Mutations in a nanobody designed against a Bifidobacterium thiamine-binding protein domain-containing protein

Target sequence: MNESKQINRNAVRQEVPTDPETGKPYINTVAAVAIAPSGVGAELSEYVSQAVAVIRDSGLPNETNAMFTNIEGDLDDVLRVVRDATMKLAEQGYRTGVTLKLDIRPGFSGQLTEKSKLVDELLAE

Starting nanobody: QLQLVESGGGLVQAGGSMRLSCAASRNTIHILIGWHRQAPGKQRELVAKIIGRYVTYADSVKGRFTISRDNTKNTVYLQMNSLKVEDTAVYYCAASEYSGEWEYWGQGTQVTVSS

Modelled complex:
């Protein structure tokens, strides 16, 4: 068995990294987020780009596809970035819709492309 | 496109201390970095890992080893204290960024603990 490819995928539980000074656990979170204002018509892409820019400027691992921007980090950091991206539009007075899905896997990391990579590997055989 | 280079290995007497360095070609604060080791005839094992300031240790090294980082130098350290002959191994720095696997590896640095 290739230990590097399977050890983290099949684990029911992983040891959770902690901050040695505070004891705070690192709660690994992958989020898919879509943030858009209502009622802006043809300029929708400009406003969506402002929110996505906040996510990209956060420094958290991220990728954008046709429907969502995905991000990964500690739960608190992920939620803060989603809040900040939302605030970018909301503080300008726009009605703002936010769709958010979280996948929380304590003790894991580097999960942003894990599912798609696994599917690609399985389909290539 | 992440390069990792270990340094700091060598010969040390049991009970001694040694610090290993893992220099990265870019910022790794949001990337999981792990120190692994492989003793002759044994499987490679994770010794410690760090993401941001959050850390985990293997039971065999808790209290003796400390993993830390200096983000201004893009470097992760492994401070090894109270070294034992059983700590003799090649030590590797590795990173896991996107796939959940250890994607990037350094060349390794030998640590030899003599009695």

The site on this Bifidobacterium protein consisted mostly of loops. The binder's CDR2 lay along the target from Glu15 to Tyr26, where binder Tyr54 rested against several residues, Val55 made a main-chain hydrogen bond, and Arg53 paired with acidic side chains. In CDR1, His30 met target Gly59, Leu60 and Pro61, while CDR3 sat near target Gly110 and the helix carrying Glu114. Residues are numbered sequentially along each chain, without an antibody scheme. All structures and effects described here were computed from predicted interfaces, and none was measured.

The first mutant, Y54W+Y98D, was predicted to weaken binding, so the starting design remained the current lead. Binder Tyr54 had lain against target Pro17 to Asp19 and Lys24 to Tyr26, hydrogen bonding to Lys24, whereas binder Tyr98 had only grazed the surface. The mutant could not be placed reliably, and neither mutation could be blamed separately.

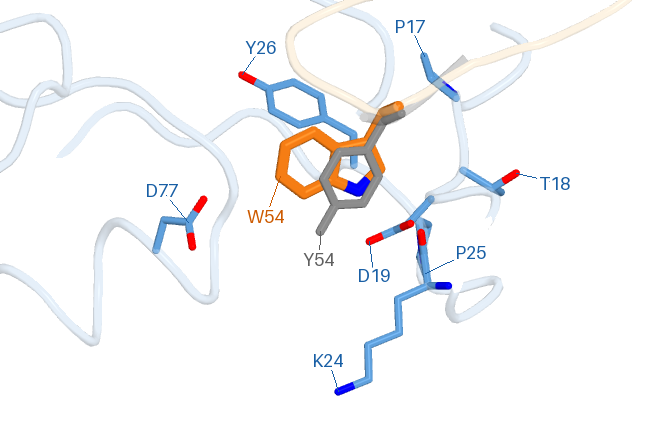
Y54W, with the old side chain in gray, the new one in orange, and target residues including Pro17, Lys24 and Tyr26 in blue. These views use one predicted model apiece and draw its polar contacts as dashes; the text goes by what most predictions agree on, which may be fewer bonds.

Y98G was predicted to be neutral and was not kept. Without the ring, this CDR3 position made backbone hydrogen bonds to target Ser109 and Gln111, but binder Tyr54 lost its packing against target Lys24. Gain and loss may have cancelled.

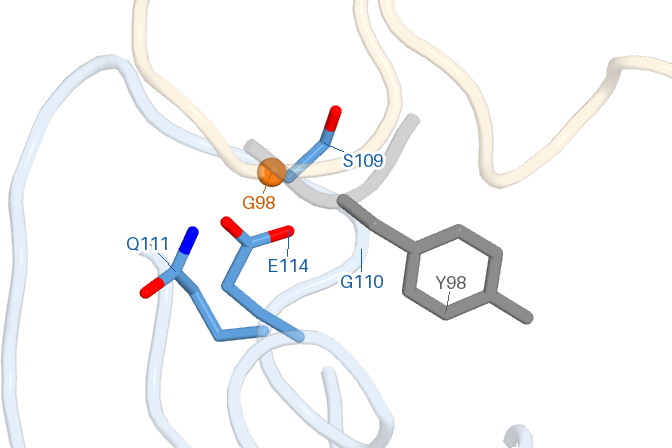
Y98G beside target Ser109 and Gln111, with the old binder laid onto the new pose.

E97F+S99N came out ahead in the prediction and became the current lead. Binder Glu97 had scarcely reached target Gly110, but Phe97 rested against target Glu114; position 99 stayed peripheral. The binder shifted, bringing its Gln1 against target Glu121 and its Arg26 into a salt bridge with Glu114, though also near the like charge of target Lys117. Removing an acid near Glu114 plausibly helped, but the two mutations were not separated.

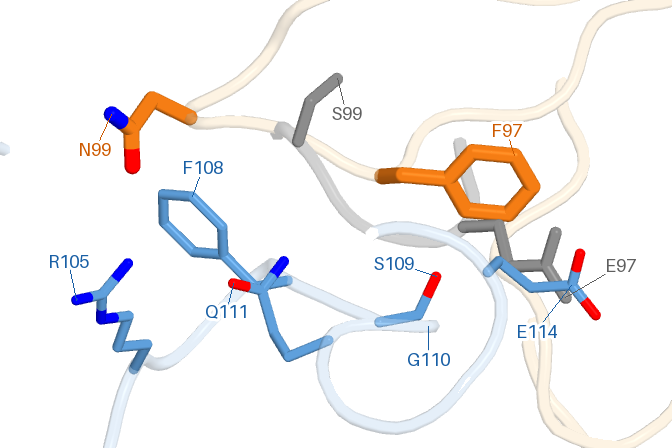
E97F+S99N near target Phe108, Gly110 and Glu114, with the old binder laid onto the new pose.

F97E+Y98G was predicted to destabilize the complex. The binder's two rings had leaned on target Glu114 and Lys115, and their replacements made only glancing contact. The pose moved and the new contacts of binder Gln1 and Arg26 disappeared, consistent with an acid being unwelcome at position 97.

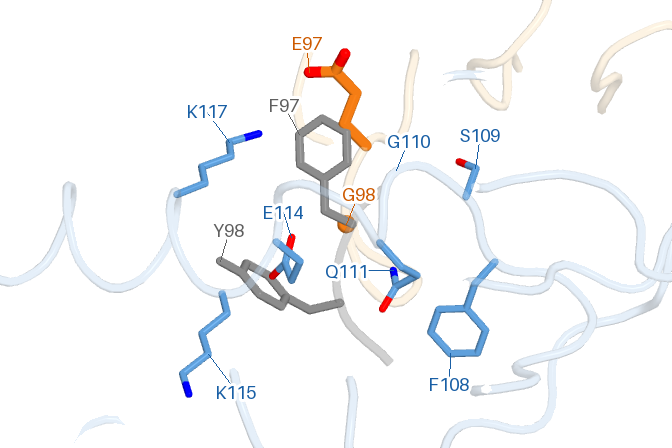
F97E+Y98G with target Ser109, Glu114, Lys115 and Lys117.

I51F+F97N fell far behind in the prediction. Binder Ile51 had fitted against target Pro17 and Tyr26, and Phe97 against target Glu114. A phenyl ring may have been too bulky at 51, but there was no trustworthy pose in which to check.

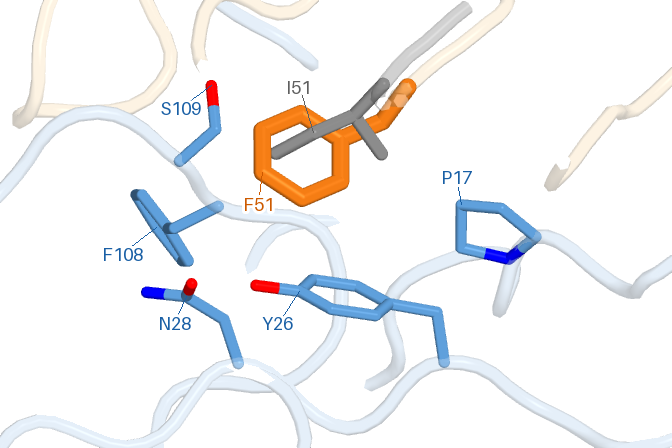
I51F with target Pro17, Tyr26 and Phe108.

F97N+Y98H was predicted to strengthen binding and was carried forward. Binder Asn97 gave up the packing on target Glu114, while His98 kept the tyrosine's contact with target Lys115. The gains lay elsewhere: binder Leu32 settled against target Phe108 and Ser109, and binder Lys49 against target Pro17. A ring at 97 thus seemed dispensable, making I51F the likelier problem in the preceding mutant.

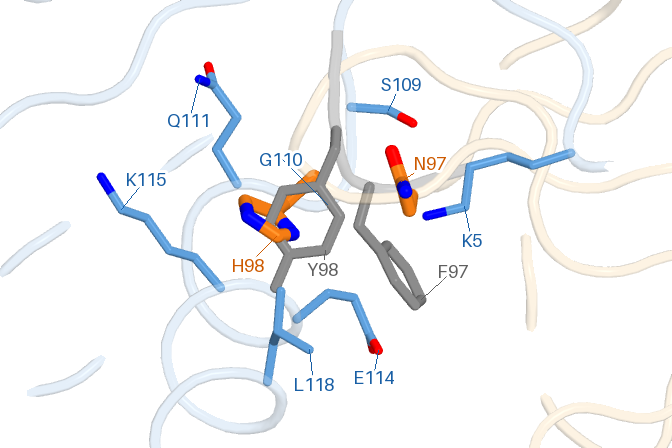
F97N+Y98H with target Ser109, Glu114 and Lys115.

T56Y+G100M was predicted to be deleterious. Binder Tyr56 added target Pro17 to the threonine's contact with Glu15, and Met100 pressed on target Phe108, which the glycine had only brushed. However, the binder shifted, its Arg26 lost the salt bridge, and its Leu32 no longer packed against target Ser109. The added packing apparently did not repay those losses.

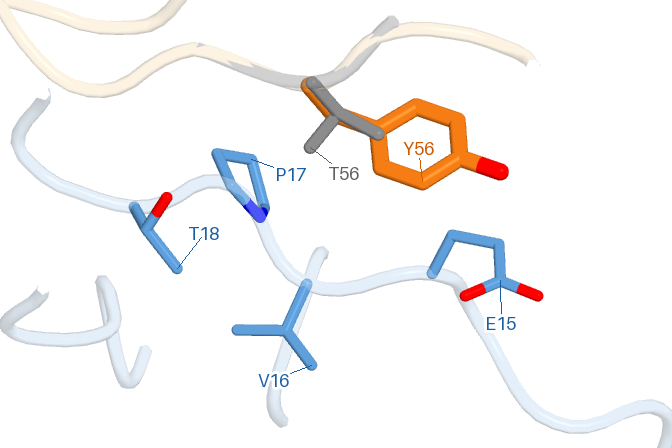
T56Y beside target Glu15 to Thr18.

The prediction put L32W+Y54R far behind the current lead. The binder adopted a different pose, with position 32 leaving target Phe108 and Ser109 for Asp19 and Pro20. Of the tyrosine's partners, binder Arg54 kept only target Tyr26, and it paired with target Asp74 and Asp77. New salt bridges seemed a poor exchange for the original fit.

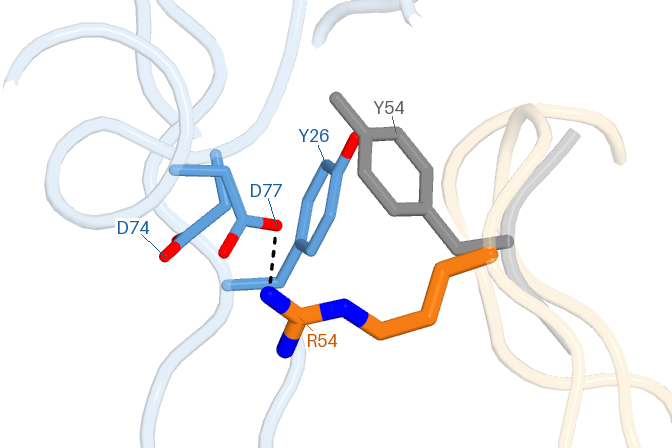
Y54R with target Tyr26, Asp74 and Asp77, with the old binder laid onto the new pose.

L32P+T56Y was predicted to weaken binding greatly. Binder Tyr56 again reached target Pro17. Binder Pro32 still touched target Ser109, but lost the leucine's backbone hydrogen bond to it and the packing on Phe108, and the Arg26 salt bridge broke too. Proline has no amide hydrogen and restricts the backbone, either of which could have mattered.

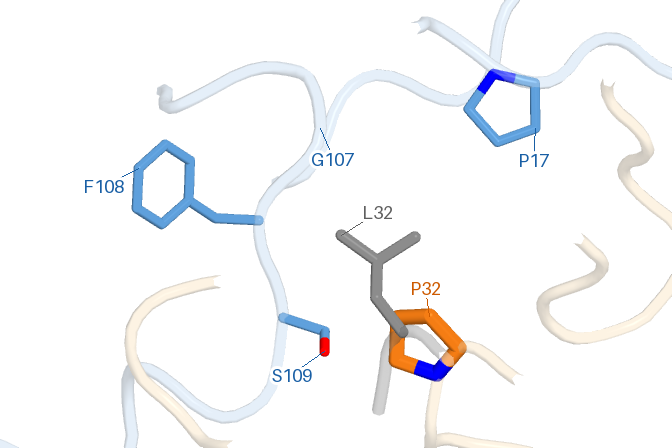
L32P with target Pro17, Phe108 and Ser109.

H98G was predicted to be beneficial, and this mutant became the current lead. Binder His98 had rested on target Lys115, whereas glycine only skimmed target Phe108 to Gln111 and Glu114. The contacts did not explain the gain, though glycine may have eased the CDR3 turn. It had been neutral in the starting design, so its value seemed to depend on its neighbours or on what it replaced.

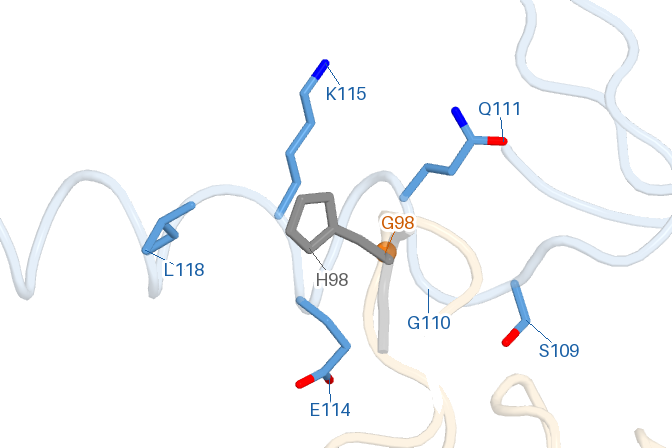
H98G with target Ser109, Gln111, Glu114 and Lys115.

S96E+N97E was predicted to destabilize the complex severely. Two small, neutral binder residues at the edge of target Ser109 and Glu114 became acids. Although Glu96 found a salt bridge with target Arg9, that arginine also lay close to binder Lys49, and target Glu114 lost both Arg26 and Ile31 of the binder. Repulsion from Glu114 was a reasonable explanation.

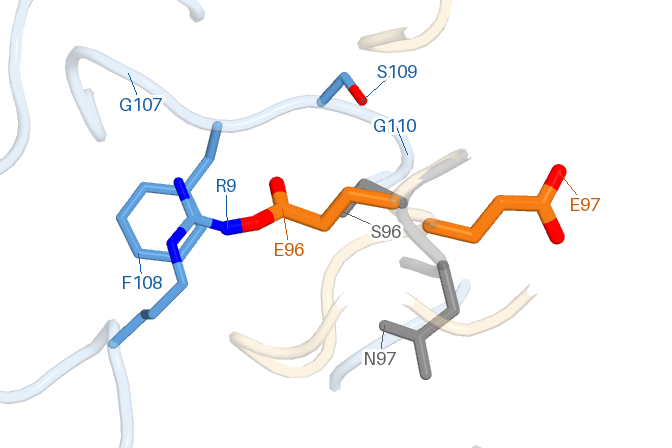
S96E+N97E near target Arg9 and Ser109, with the old binder laid onto the new pose.

Y54N came out far behind in the prediction. No dependable pose remained once this single binder residue was changed. Asparagine was presumably too small and polar to replace a ring that spanned target Pro17, Thr18, Asp19, Pro25 and Tyr26; prolines in particular pack well against aromatic faces.

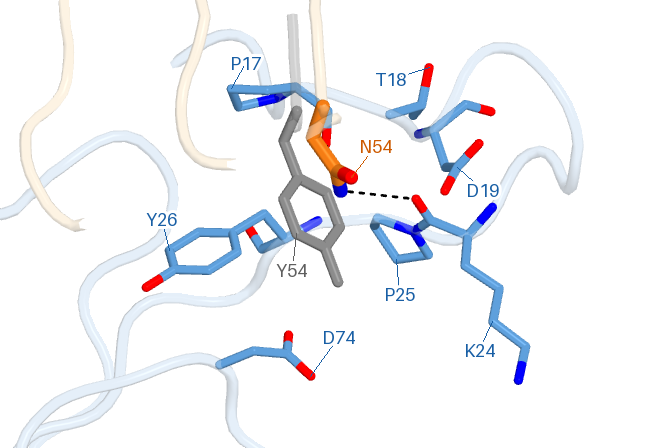
Y54N with target Pro17, Asp19, Pro25 and Tyr26.

Y54S+N97L was predicted to be strongly deleterious. In a shifted pose, binder Ser54 retained target Pro17, Thr18 and Tyr26 but lost Asp19 and Pro25, while binder Leu97 gained packing on target Glu114. Given Y54N, the missing ring was the likelier cause.

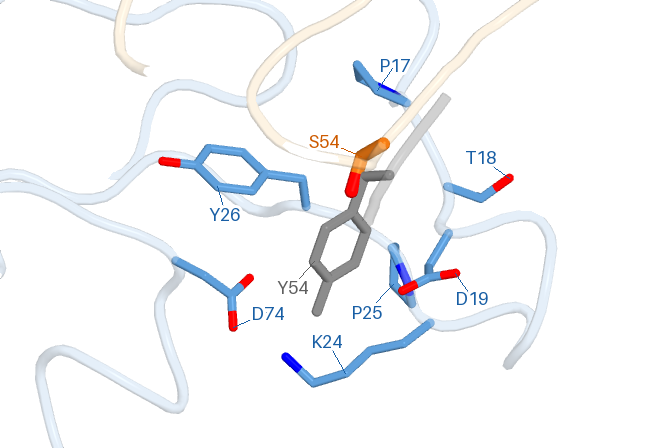
Y54S with target Pro17, Thr18, Pro25 and Tyr26.

Y54W by itself was predicted to weaken binding. The indole kept the tyrosine's partners and added target Asp74, yet binder Ile51 lost target Pro17. Target Glu114 also lost binder Arg26 and Ile31 and ended up near binder Glu103. The larger ring appeared to fit only at the expense of the rest of the interface.

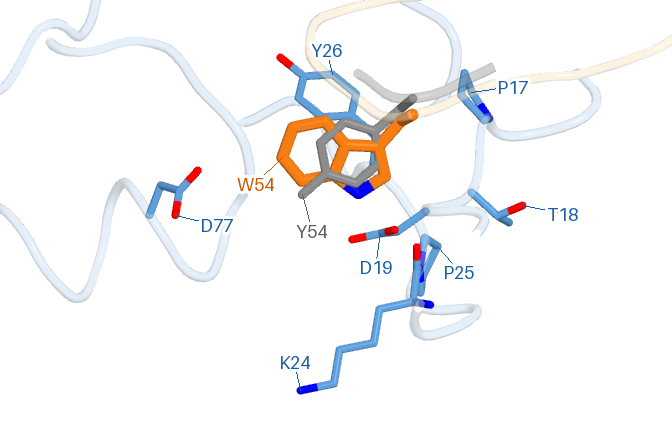
Y54W with target Pro17, Pro25, Tyr26 and Asp77.

T56A+G100Y was predicted to destabilize the complex substantially. Binder Ala56 still met target Glu15, and Tyr100 reached target Gln14, Arg105 and Phe108, where glycine had made little contact. But the binder moved, separating its His30, Ile31 and Val55 from target Leu60, Glu114 and Pro20, respectively. As with methionine, bulk at 100 may have levered it out of position.

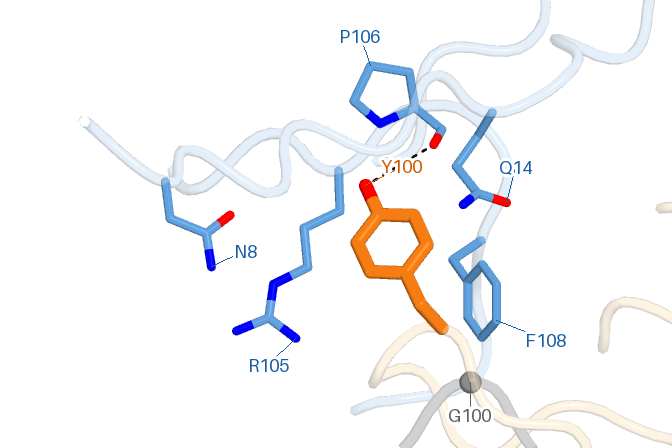
G100Y with target Gln14, Arg105 and Phe108.

I31F+Y54F was predicted to weaken binding sharply. Binder Ile31, in CDR1, had rested on target Glu114, and binder Tyr54 on target Pro17 to Asp19, Pro25 and Tyr26, but the mutant's placement was too uncertain to show any new contacts. Phenylalanine lacks only the tyrosine's hydroxyl, so that group may have mattered, or the extra bulk at 31 may not have fitted. Neither mutation was tried alone.

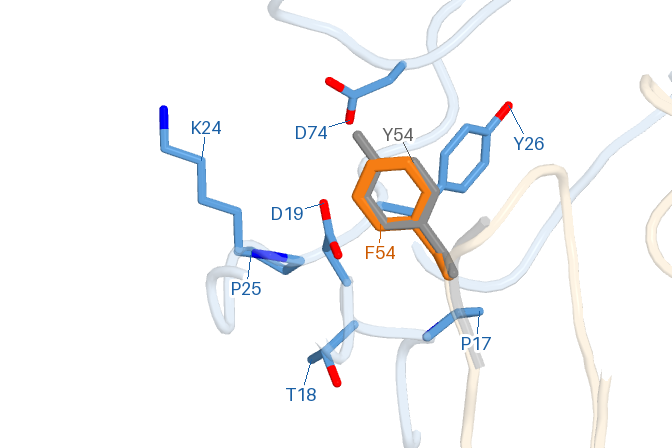
Y54F with target Pro17, Asp19, Pro25 and Tyr26.

T56Y alone came out level in the prediction and was not adopted. The binder's tyrosine kept target Glu15 and added Pro17, to no evident benefit. Although the lead had since changed at position 98, this pointed to G100M and L32P as the costly mutations in the earlier pairs.

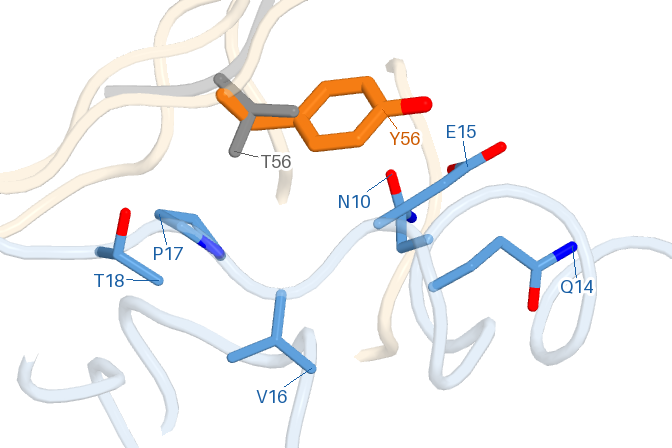
T56Y with target Gln14, Glu15 and Pro17.

V55T was predicted to be neutral, leaving the current lead in place. The main-chain hydrogen bond to target Thr18 survived, as might be expected with a side chain of similar shape. Packing on target Pro20 was lost, perhaps offset by binder Thr56 reaching target Pro17.

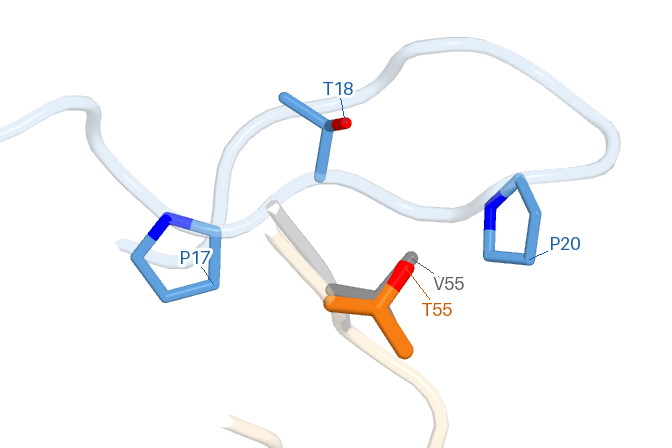
V55T with target Pro17, Thr18 and Pro20.

N99P+Y104R came out behind in the prediction. Binder Pro99 lay against target Gln14, Gly107 and Phe108, where asparagine had hardly touched, while binder Arg104 made no consistent contact in place of the tyrosine's faint one with target Glu114. The pose shifted and CDR3 gained backbone hydrogen bonds to target Ser109 and Gln111, but binder Ile31 left Glu114. The contacts did not clearly account for the result.

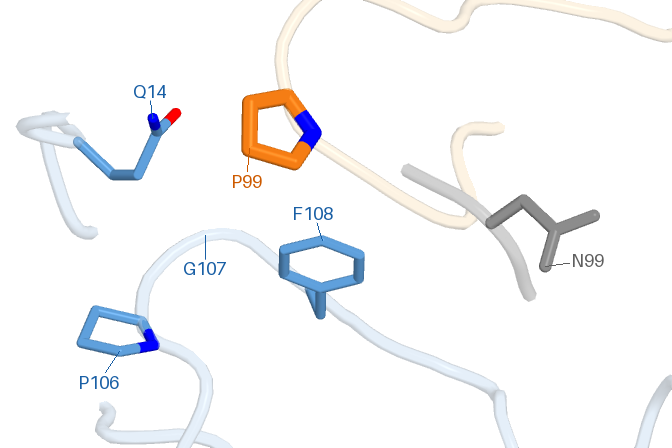
N99P near target Gln14, Gly107 and Phe108, with the old binder laid onto the new pose.

The best design was the lead reached with H98G, which carried E97N+Y98G+S99N relative to the start. It came out far ahead of the starting nanobody in the prediction, with moderate confidence in its modelled interface.

Final nanobody: QLQLVESGGGLVQAGGSMRLSCAASRNTIHILIGWHRQAPGKQRELVAKIIGRYVTYADSVKGRFTISRDNTKNTVYLQMNSLKVEDTAVYYCAASNGNGEWEYWGQGTQVTVSS

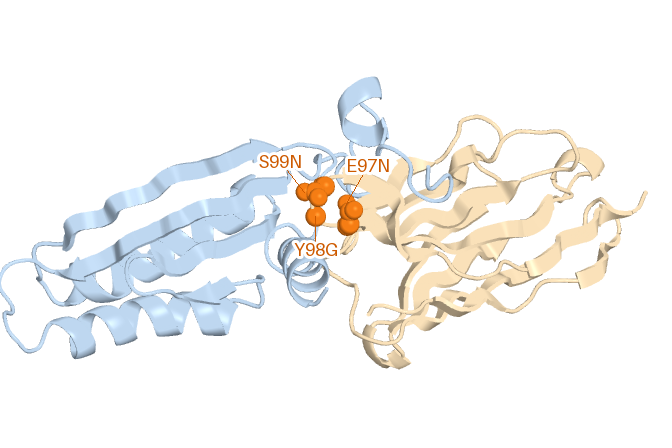
The whole final complex, with the target in pale blue, the binder in pale orange, and side chains that differ from the start as orange spheres.

Against this target, the predictions favored a binder anchored by CDR2. That meant tyrosine at 54 against target Pro17, Pro25 and Tyr26, a compact hydrophobic Ile51 beside it, a basic Arg53 for target Asp19, and a backbone hydrogen bond from 55 to target Thr18. Threonine at 55 and tyrosine at 56 were tolerated. In CDR1 they favored His30 on target Gly59 to Pro61, Leu32 with its backbone bonded to target Ser109, and Ile31 and a positive Arg26 at target Glu114; every mutant seen to lose that salt bridge fell behind.

CDR3 did best in the predictions when small and uncharged, with Asn97, Gly98, Asn99 and Gly100. The changes to avoid were replacing binder Tyr54 and, on the less direct evidence of paired mutations, placing acids at 96 or 97, proline or tryptophan at 32, or bulky residues at 51 or 100.